# Designing a minibinder against a mycothiol-dependent maleylpyruvate isomerase domain

The binder covers a surface of helices and flanking loops, where aromatic and aliphatic side chains lie beside histidines and charged residues. This surface belongs to a Nocardioidaceae protein containing a mycothiol-dependent maleylpyruvate isomerase metal-binding domain.

Target sequence: MPIDPMGVLALQRALTQAAELLDTVTEADLAKPTPCEEWDVRKLANHLIAQPRIFVTMLQGSPPGWNGREDYTAHLGEELRTRGNVLVNLWRQIDDAMLDPDWHAAEIATHTWDLAVALGRTTDDLDQSVAQRAVITMDRVLGPARKGRAFADAKAAPAGSDAYTHLAAYAGRTVPFAG

Starting binder, 70 residues: MTRKEKLLELFEKGFISVLEEYPDLEEEEDDEEIEDEEEAIALLWLVTILGGPPNFRKNARRVKKYMRKR

Predicted complex (target, then binder):
């Protein structure tokens, strides 16, 4: 499938924002719960850090090294930034692939909300266009899992919520996050 | 091999790591069947890449059952 350059830009933006949020994570934050079942901030952060190399491996036609167990406790944003730059550069060299960058951008944007609310922050100041694009991708990718039914706005974020909060509800999170 | 078949194969290999991380994951008889490849790809992405959503274990059991029957 041809690669949309706007998808690559959205992924780059999503990775940058996630890395900036990870820059703010302290050691005291690592044990805090997140909206992800059974995951604290430490596990969520390391899930984010692991993903760029998994996508590089998939794009190169190899089975991903899913066995890797990243467990950084510091320099979280730096590690994501480094790995994310490698991935974005690879996407810019690719004309056609079996995935597109939107699969990962939607994942990153969803987890950016998970991490933000776990840290007691909002997503209002983030680039809302990334989350708006991610909702479209989530509808396309997750629609078959819901037997073709589009995600309803039931259990959606209250009226006036930002696009990341809407995306989280669309991806099955409970909004607001109660800790 | 179609694009969907290639994605399914790739994500199935990713799911092996999920089974290794959650060795107590047991199929249940009342777990809903996955009906087609598009649903399988979506659920595999959900449990291997997106990770951590509500009902993670329920979705992972459905995927495990699907992979066993292929």
């Amino acid at each position: 499938m041809p690669i949309d350059p706007m998808g690559v830009l959205a992924l780059q933006r999503a990775l940058t924002q996630a890395a900036e949020l990870l820059d703010t994570v302290t050691e005291a934050d690592l044990a805090k719960p997140t909206p992800c079942e059974e995951w604290d901030v430490r596990k969520l952060a390391n899930h984010l850090i692991a993903q760029p190399r998994i996508f590089v491996t998939m794009l190169q036609g190899s089975p991903p090294g899913w066995n890797g167990r990243e467990d950084y406790t510091a320099h979280l944003g730096e590690e994501l930034r480094t790995r994310g730059n490698v991935l974005v550069n690879l996407w810019r060299q690719i004309d056609d692939a079996m995935l597109d960058p939107d699969w990962h951008a939607a994942e990153i944007a969803t987890h950016t909300w998970d991490l933000a609310v776990a840290l007691g922050r909002t997503t209002d100041d983030l680039d809302q266009s990334v989350a708006q694009r991610a909702v479209i991708t989530m509808d396309r990718v997750l629609g078959p899992a819901r037997k073709g039914r589009a995600f309803a706005d039931a259990k959606a974020a209250p009226a006036g919520s930002d696009a990341y909060t809407h995306l989280a509800a669309y991806a099955g999170r409970t909004v607001p996050f109660a800790g | 091999m179609t694009r969907k078949e290639k994605l399914l194969e790739l994500f199935e290999k990713g799911f092996i790591s999920v089974l290794e991380e959650y060795p107590d994951l047991e199929e249940e008889e009342d777990d809903e069947e996955i009906e087609d490849e598009e649903e399988a790809i979506a659920l595999l992405w959900l449990v291997t890449i997106l990770g951590g959503p509500p009902n993670f274990r329920k979705n992972a059991r459905r995927v495990k059952k699907y992979m066993r029957k292929r």

All structures and binding effects described here are computed, not measured. Each trial applies substitutions to the current lead, the best binder so far, and is compared with it.

1. With p.Leu7Phe + p.Glu20Arg + p.Glu39Tyr, the binder is predicted to bind worse than the starting design. In its first helix, Phe7 keeps target Met98 and Leu99 and adds Trp103, while position 20 still has no steady partner. In its second helix, Tyr39 leaves target Pro144 for Ala145 and Arg149. These contacts do not readily explain the decline.

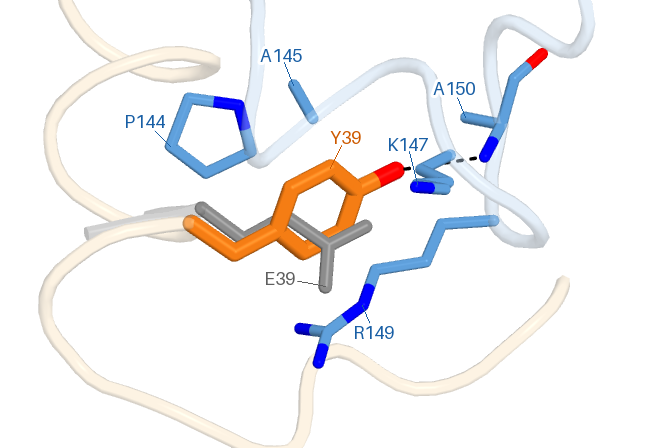
Close-up of p.Glu39Tyr, with the old side chain gray, the new one orange and target residues, including Pro144, Ala145 and Arg149, blue. Dashes in these pictures mark polar contacts in a single prediction; the description keeps to bonds found in a majority of the models.

2. Predicted binding is far weaker with p.Leu10Tyr + p.Phe11Asp + p.Phe56Arg. The binder can no longer be placed reliably. In the current lead, Leu10 and Phe11 cover target Met58 and reach Pro64 and Trp103, respectively. Putting a carboxylate against this nonpolar patch is a plausible cause, although it is not tested alone.

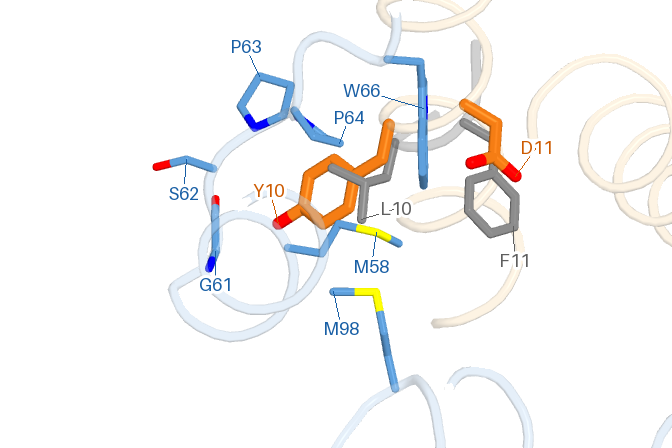
The substitutions p.Leu10Tyr + p.Phe11Asp with target Met58, Pro63, Pro64 and Met98.

3. For p.Leu7Met + p.Lys13Trp + p.Glu39Trp + p.Leu43Val, the predicted effect is negative. Binder Trp13 extends from target Pro63 onto Pro64 and Trp66, and binder Trp39 adds target Ala145 and Gly148. However, the shorter binder Val43 only grazes target Ala145, and binder Ile49 loses target Phe55. Broader aromatic coverage apparently fails to offset poorer packing elsewhere.

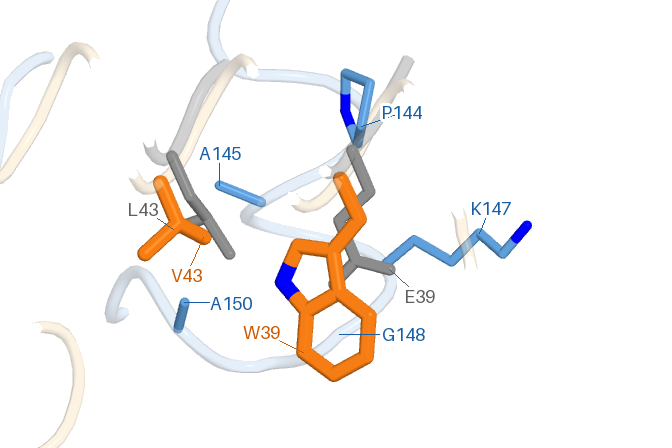
The substitutions p.Glu39Trp + p.Leu43Val with target Pro144, Ala145 and Gly148.

4. The modelled interface deteriorates with p.Leu7Val + p.Phe11Ala + p.Glu20Lys + p.Leu50Glu. Binder Ala11 gives up the ring's contacts with target Met58 and Trp103. Binder Glu50 forms a salt bridge with target Arg173, but loses target Thr110 and Met138 and sits near the negative Glu107. Both lost packing and charge repulsion may contribute.

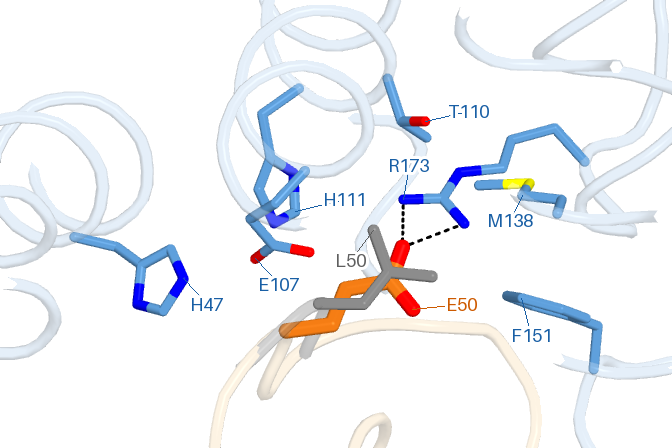
The site of p.Leu50Glu, with target Glu107, Thr110, Met138 and Arg173.

5. With p.Phe11Tyr + p.Ser17Tyr + p.Ile49Arg + p.Pro53His, predicted binding is essentially unchanged, and the current lead stays. Binder Tyr11 preserves the aromatic packing. Binder Arg49 trades contact with target Phe55 and Trp66 for a hydrogen bond to Gln51 and a salt bridge with Glu107, suggesting that polar pairing can compensate here.

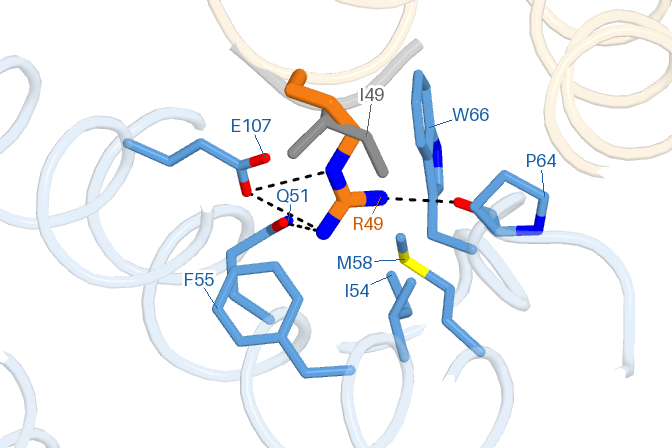
The site of p.Ile49Arg, with target Gln51, Phe55, Trp66 and Glu107.

6. The modelled interaction gets weaker with p.Ala42Lys + p.Leu46Ile. Binder position 42 leaves target Ala145 and hydrogen-bonds to the backbone of Val141, while binder Ile46 settles against target Leu142 and Phe151. Nearby, binder Trp45 loses target Met138 and Leu142, so these gains may come at a neighbour's expense.

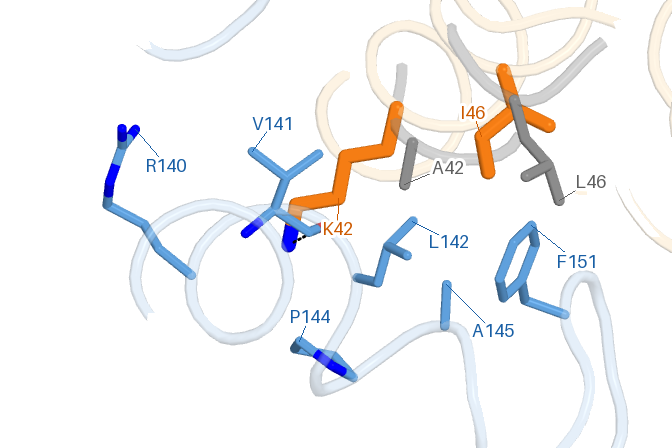
The substitutions p.Ala42Lys + p.Leu46Ile with target Val141, Leu142, Ala145 and Phe151.

7. The variant p.Glu20Tyr + p.Glu38Phe + p.Ile49Tyr + p.Arg57Asn is predicted to bind much worse. No dependable arrangement emerges, so only the old contacts offer clues. Tyrosine may be too bulky where binder Ile49 meets target Phe55, Trp66 and Glu107. Neutral asparagine also cannot reproduce the salt bridge from binder Arg57 to target Glu38.

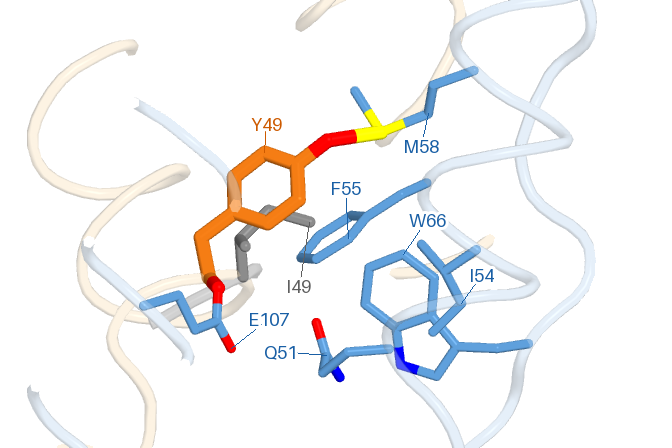
A view of p.Ile49Tyr with target Phe55, Trp66 and Glu107.

8. Predicted binding is weaker after p.Lys13Phe + p.Gly51Val + p.Arg57His. Binder Phe13 still rests on target Pro63. In the loop after the second helix, binder Val51 meets target Trp39 and makes a backbone hydrogen bond to Arg173. Binder His57 hydrogen-bonds to target Glu37, but the salt bridge to target Glu38 disappears. That loss, or reduced loop flexibility, could outweigh the gains.

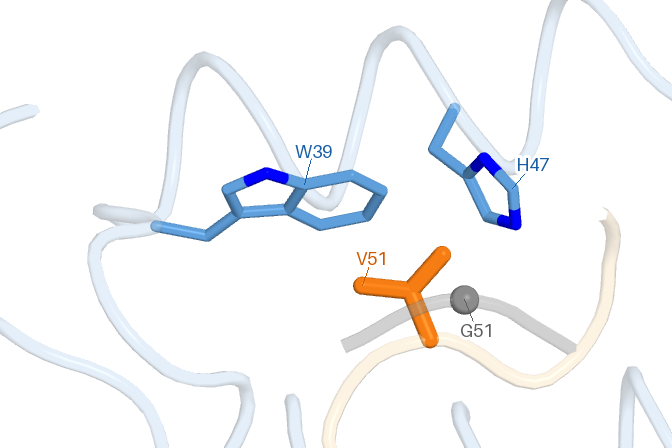
A view of p.Gly51Val with target Trp39 and His47.

9. For p.Glu21Asp + p.Tyr22Glu + p.Ala42Asn + p.Arg57Leu, the predicted effect is strongly negative. The resulting complex is too uncertain to interpret. In the current lead, binder Glu21 and Arg57 form salt bridges with target Lys43 and Glu38, respectively, and binder Ala42 lies against target Ala145. Disturbing these separate anchors together may explain the large effect.

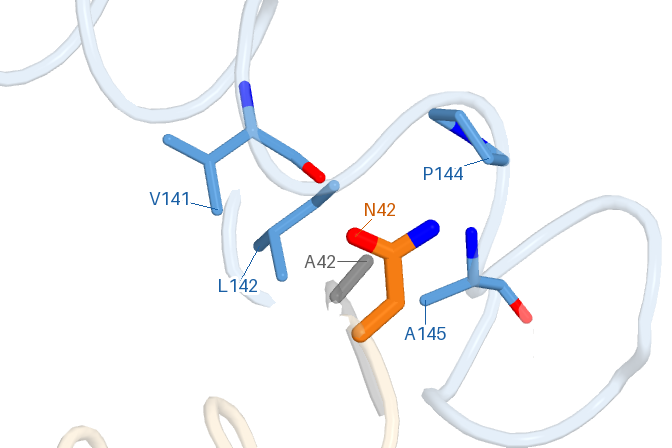
The site of p.Ala42Asn, with target Val141, Pro144 and Ala145.

10. With p.Ser17Asp + p.Glu35Asn + p.Ala42Asn + p.Ile49Leu, the modelled interface deteriorates. Binder Asp17 gains hydrogen bonds to the target backbone at Trp66 and Asn67, but binder Leu49 no longer touches target Glu107. Binder Asn42 shifts from target Ala145 to Val141, and binder Trp45 loses target Leu142, as in trial 6. A larger residue at position 42 may therefore disturb the helix's fit.

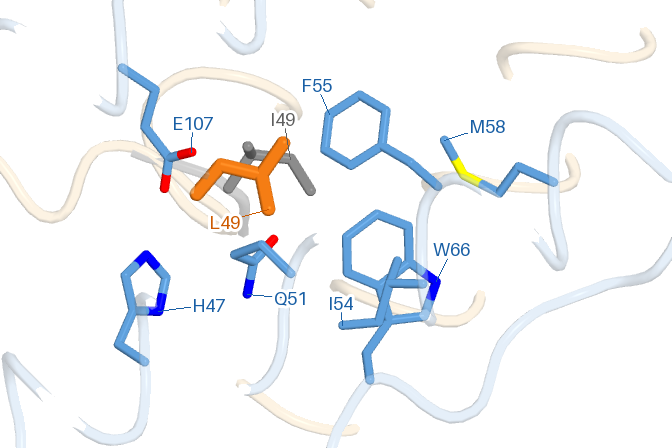
A view of p.Ile49Leu with target His47, Phe55, Trp66 and Glu107.

11. With p.Thr48Leu + p.Leu50Met + p.Arg62Met, the modelled interface improves, and this variant replaces the starting design as the current lead. Binder Leu48 makes a backbone hydrogen bond to target Trp66 in place of threonine's packing. Binder Met50 keeps the backbone bonds to target His47 and His111 and the contacts with Glu107, Thr110 and Met138. Binder position 62 has no steady partner before or after. Flexible methionine may fit position 50 better, but no single substitution can take the credit.

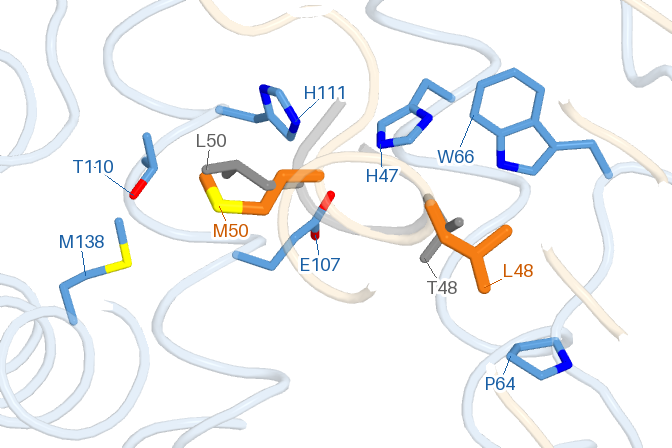
The substitutions p.Thr48Leu + p.Leu50Met with target His47, Trp66, His111 and Met138.

12. The combination p.Val18Phe + p.Tyr22Leu + p.Trp45Tyr + p.Gly52Pro is predicted to bind worse. Binder Phe18 stays on target Trp66, but binder Leu22 and Ser17 both lose it. Binder Tyr45 hydrogen-bonds to the backbone of target Trp103 while giving up Met138 and Leu142. Thinner coverage of target Trp66 is one possible cause.

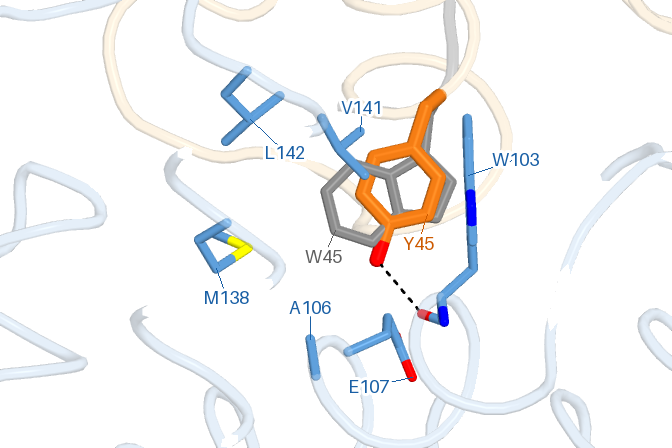
The site of p.Trp45Tyr, with target Trp103, Met138, Val141 and Leu142.

13. The predicted effect of p.Ser17Glu + p.Trp45Tyr + p.Met50Phe is roughly neutral, leaving the current lead in place. Binder Glu17 adds a hydrogen bond to the backbone of target Asn67, and binder Phe50 adds packing against target His111. Binder Tyr45 again bonds to target Trp103 and loses Met138, while binder Leu48 loses its bond to target Trp66. Gains and losses seem to balance.

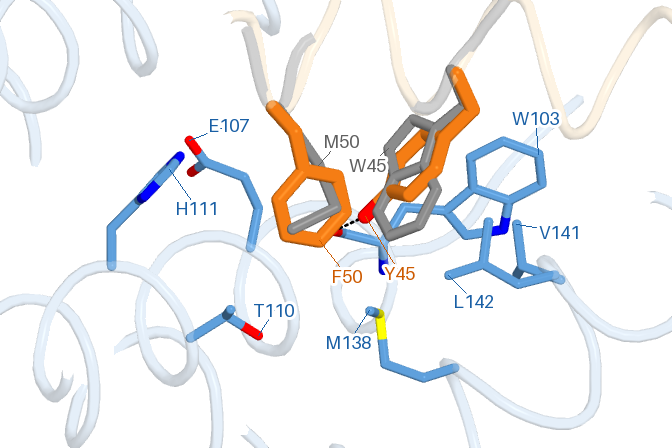
The substitutions p.Trp45Tyr + p.Met50Phe with target Trp103, Glu107, His111 and Met138.

14. Predicted binding is stronger with p.Glu32Pro + p.Trp45Tyr, and both enter the current lead. Binder Pro32, in a loop, gives up contact with target Arg149. Binder Tyr45 has the same partners as in trial 13, while binder Glu39 and Ala42 gain target Pro144 and Ala145, respectively. The smaller ring may help seat the helix, but its differing outcomes show that the accompanying substitutions matter.

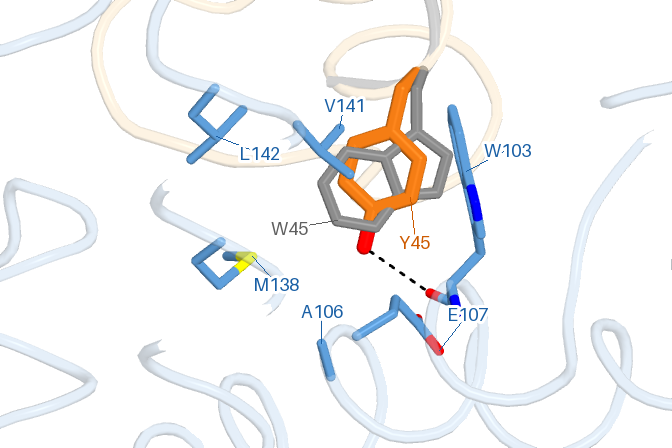
A view of p.Trp45Tyr with target Trp103, Val141 and Leu142.

15. With p.Pro32Glu + p.Tyr45Phe + p.Pro53Thr + p.Met62Arg, the modelled interaction gets stronger. This becomes the current lead, with positions 32 and 62 back to their starting residues. Binder Phe45 keeps target Trp103 and Val141 but loses Leu142 and the hydrogen bond, which thus appears dispensable. Binder Glu32 now meets target Gly148, whereas binder Thr53 and Arg62 only brush the surface. The contacts point to no clear cause.

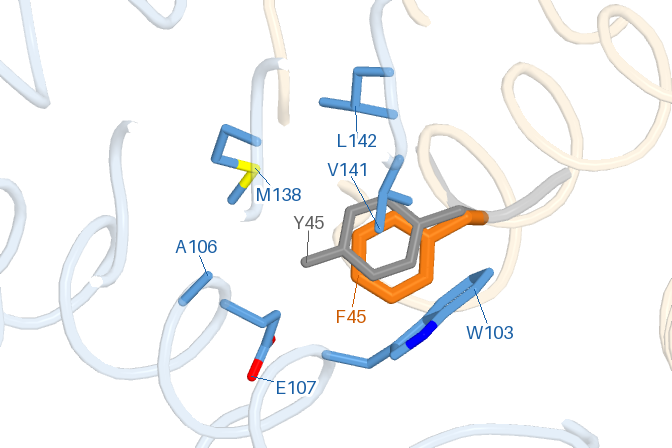
The site of p.Tyr45Phe, with target Trp103, Val141 and Leu142.

16. After p.Glu35Asp + p.Leu48Pro + p.Gly51Ser, predicted binding is weaker, so the current lead stands. The binder shifts, gaining salt bridges to target Arg146 and Arg149, and its Ser51 rests on target Trp39. Binder Pro48 now makes backbone bonds to target His47 and His111, while binder Leu10 loses target Gly61 and Met98. Proline lacks an amide hydrogen and may distort the end of the second helix.

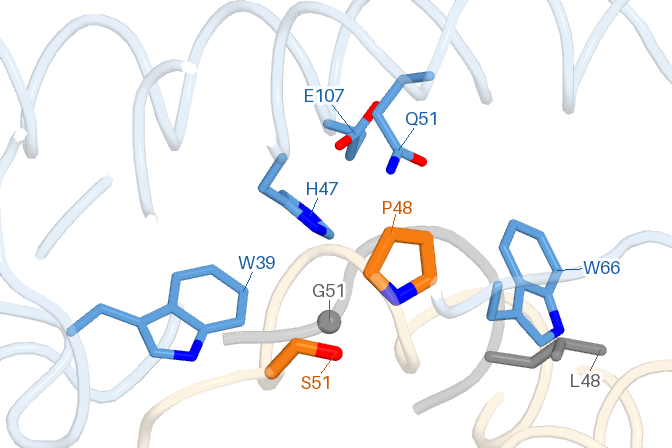
The substitutions p.Leu48Pro + p.Gly51Ser with target Trp39, His47, Trp66 and Glu107, the old binder laid onto the new pose.

The best design overall comes from trial 15 and is predicted to bind far better than the start, with a confidently modelled interface. Its net changes are p.Trp45Phe + p.Thr48Leu + p.Leu50Met + p.Pro53Thr.

Final binder: MTRKEKLLELFEKGFISVLEEYPDLEEEEDDEEIEDEEEAIALLFLVLIMGGTPNFRKNARRVKKYMRKR

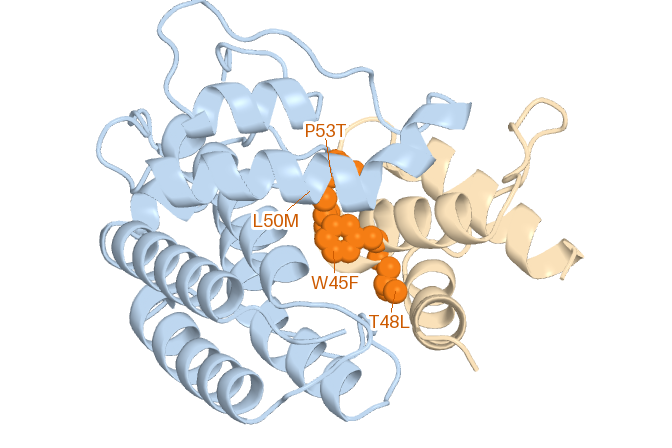
The final complex, with the target pale blue, the binder pale orange and side chains that differ from the start as orange spheres.

In the binder's first helix, the predictions favor nonpolar residues at positions 7 and 10 and an aromatic ring at 11, together covering target Met58, Pro63, Met98 and Trp103. They also favor keeping binder positions 17, 18 and 22 gathered around target Trp66.

In the second helix, the favored pattern is a small residue at 42 and an aromatic at 45, with phenylalanine facing target Trp103 and Val141 in the best design. Binder Leu48, Ile49 and Met50 follow, combining hydrophobic side chains with backbone bonds to target Trp66, His47 and His111. Arginine at 49 and phenylalanine at 50 appear tolerated. Beyond this helix, the predictions favor glycines at binder 51 and 52, and binder Arg57 paired with target Glu38.

The predictions argue against acidic residues at binder 11 or 50, larger ones at 42, tyrosine at 49 and proline at 48, although each appears only alongside other substitutions. Extra contacts alone do not ensure stronger predicted binding, particularly when existing packing is lost.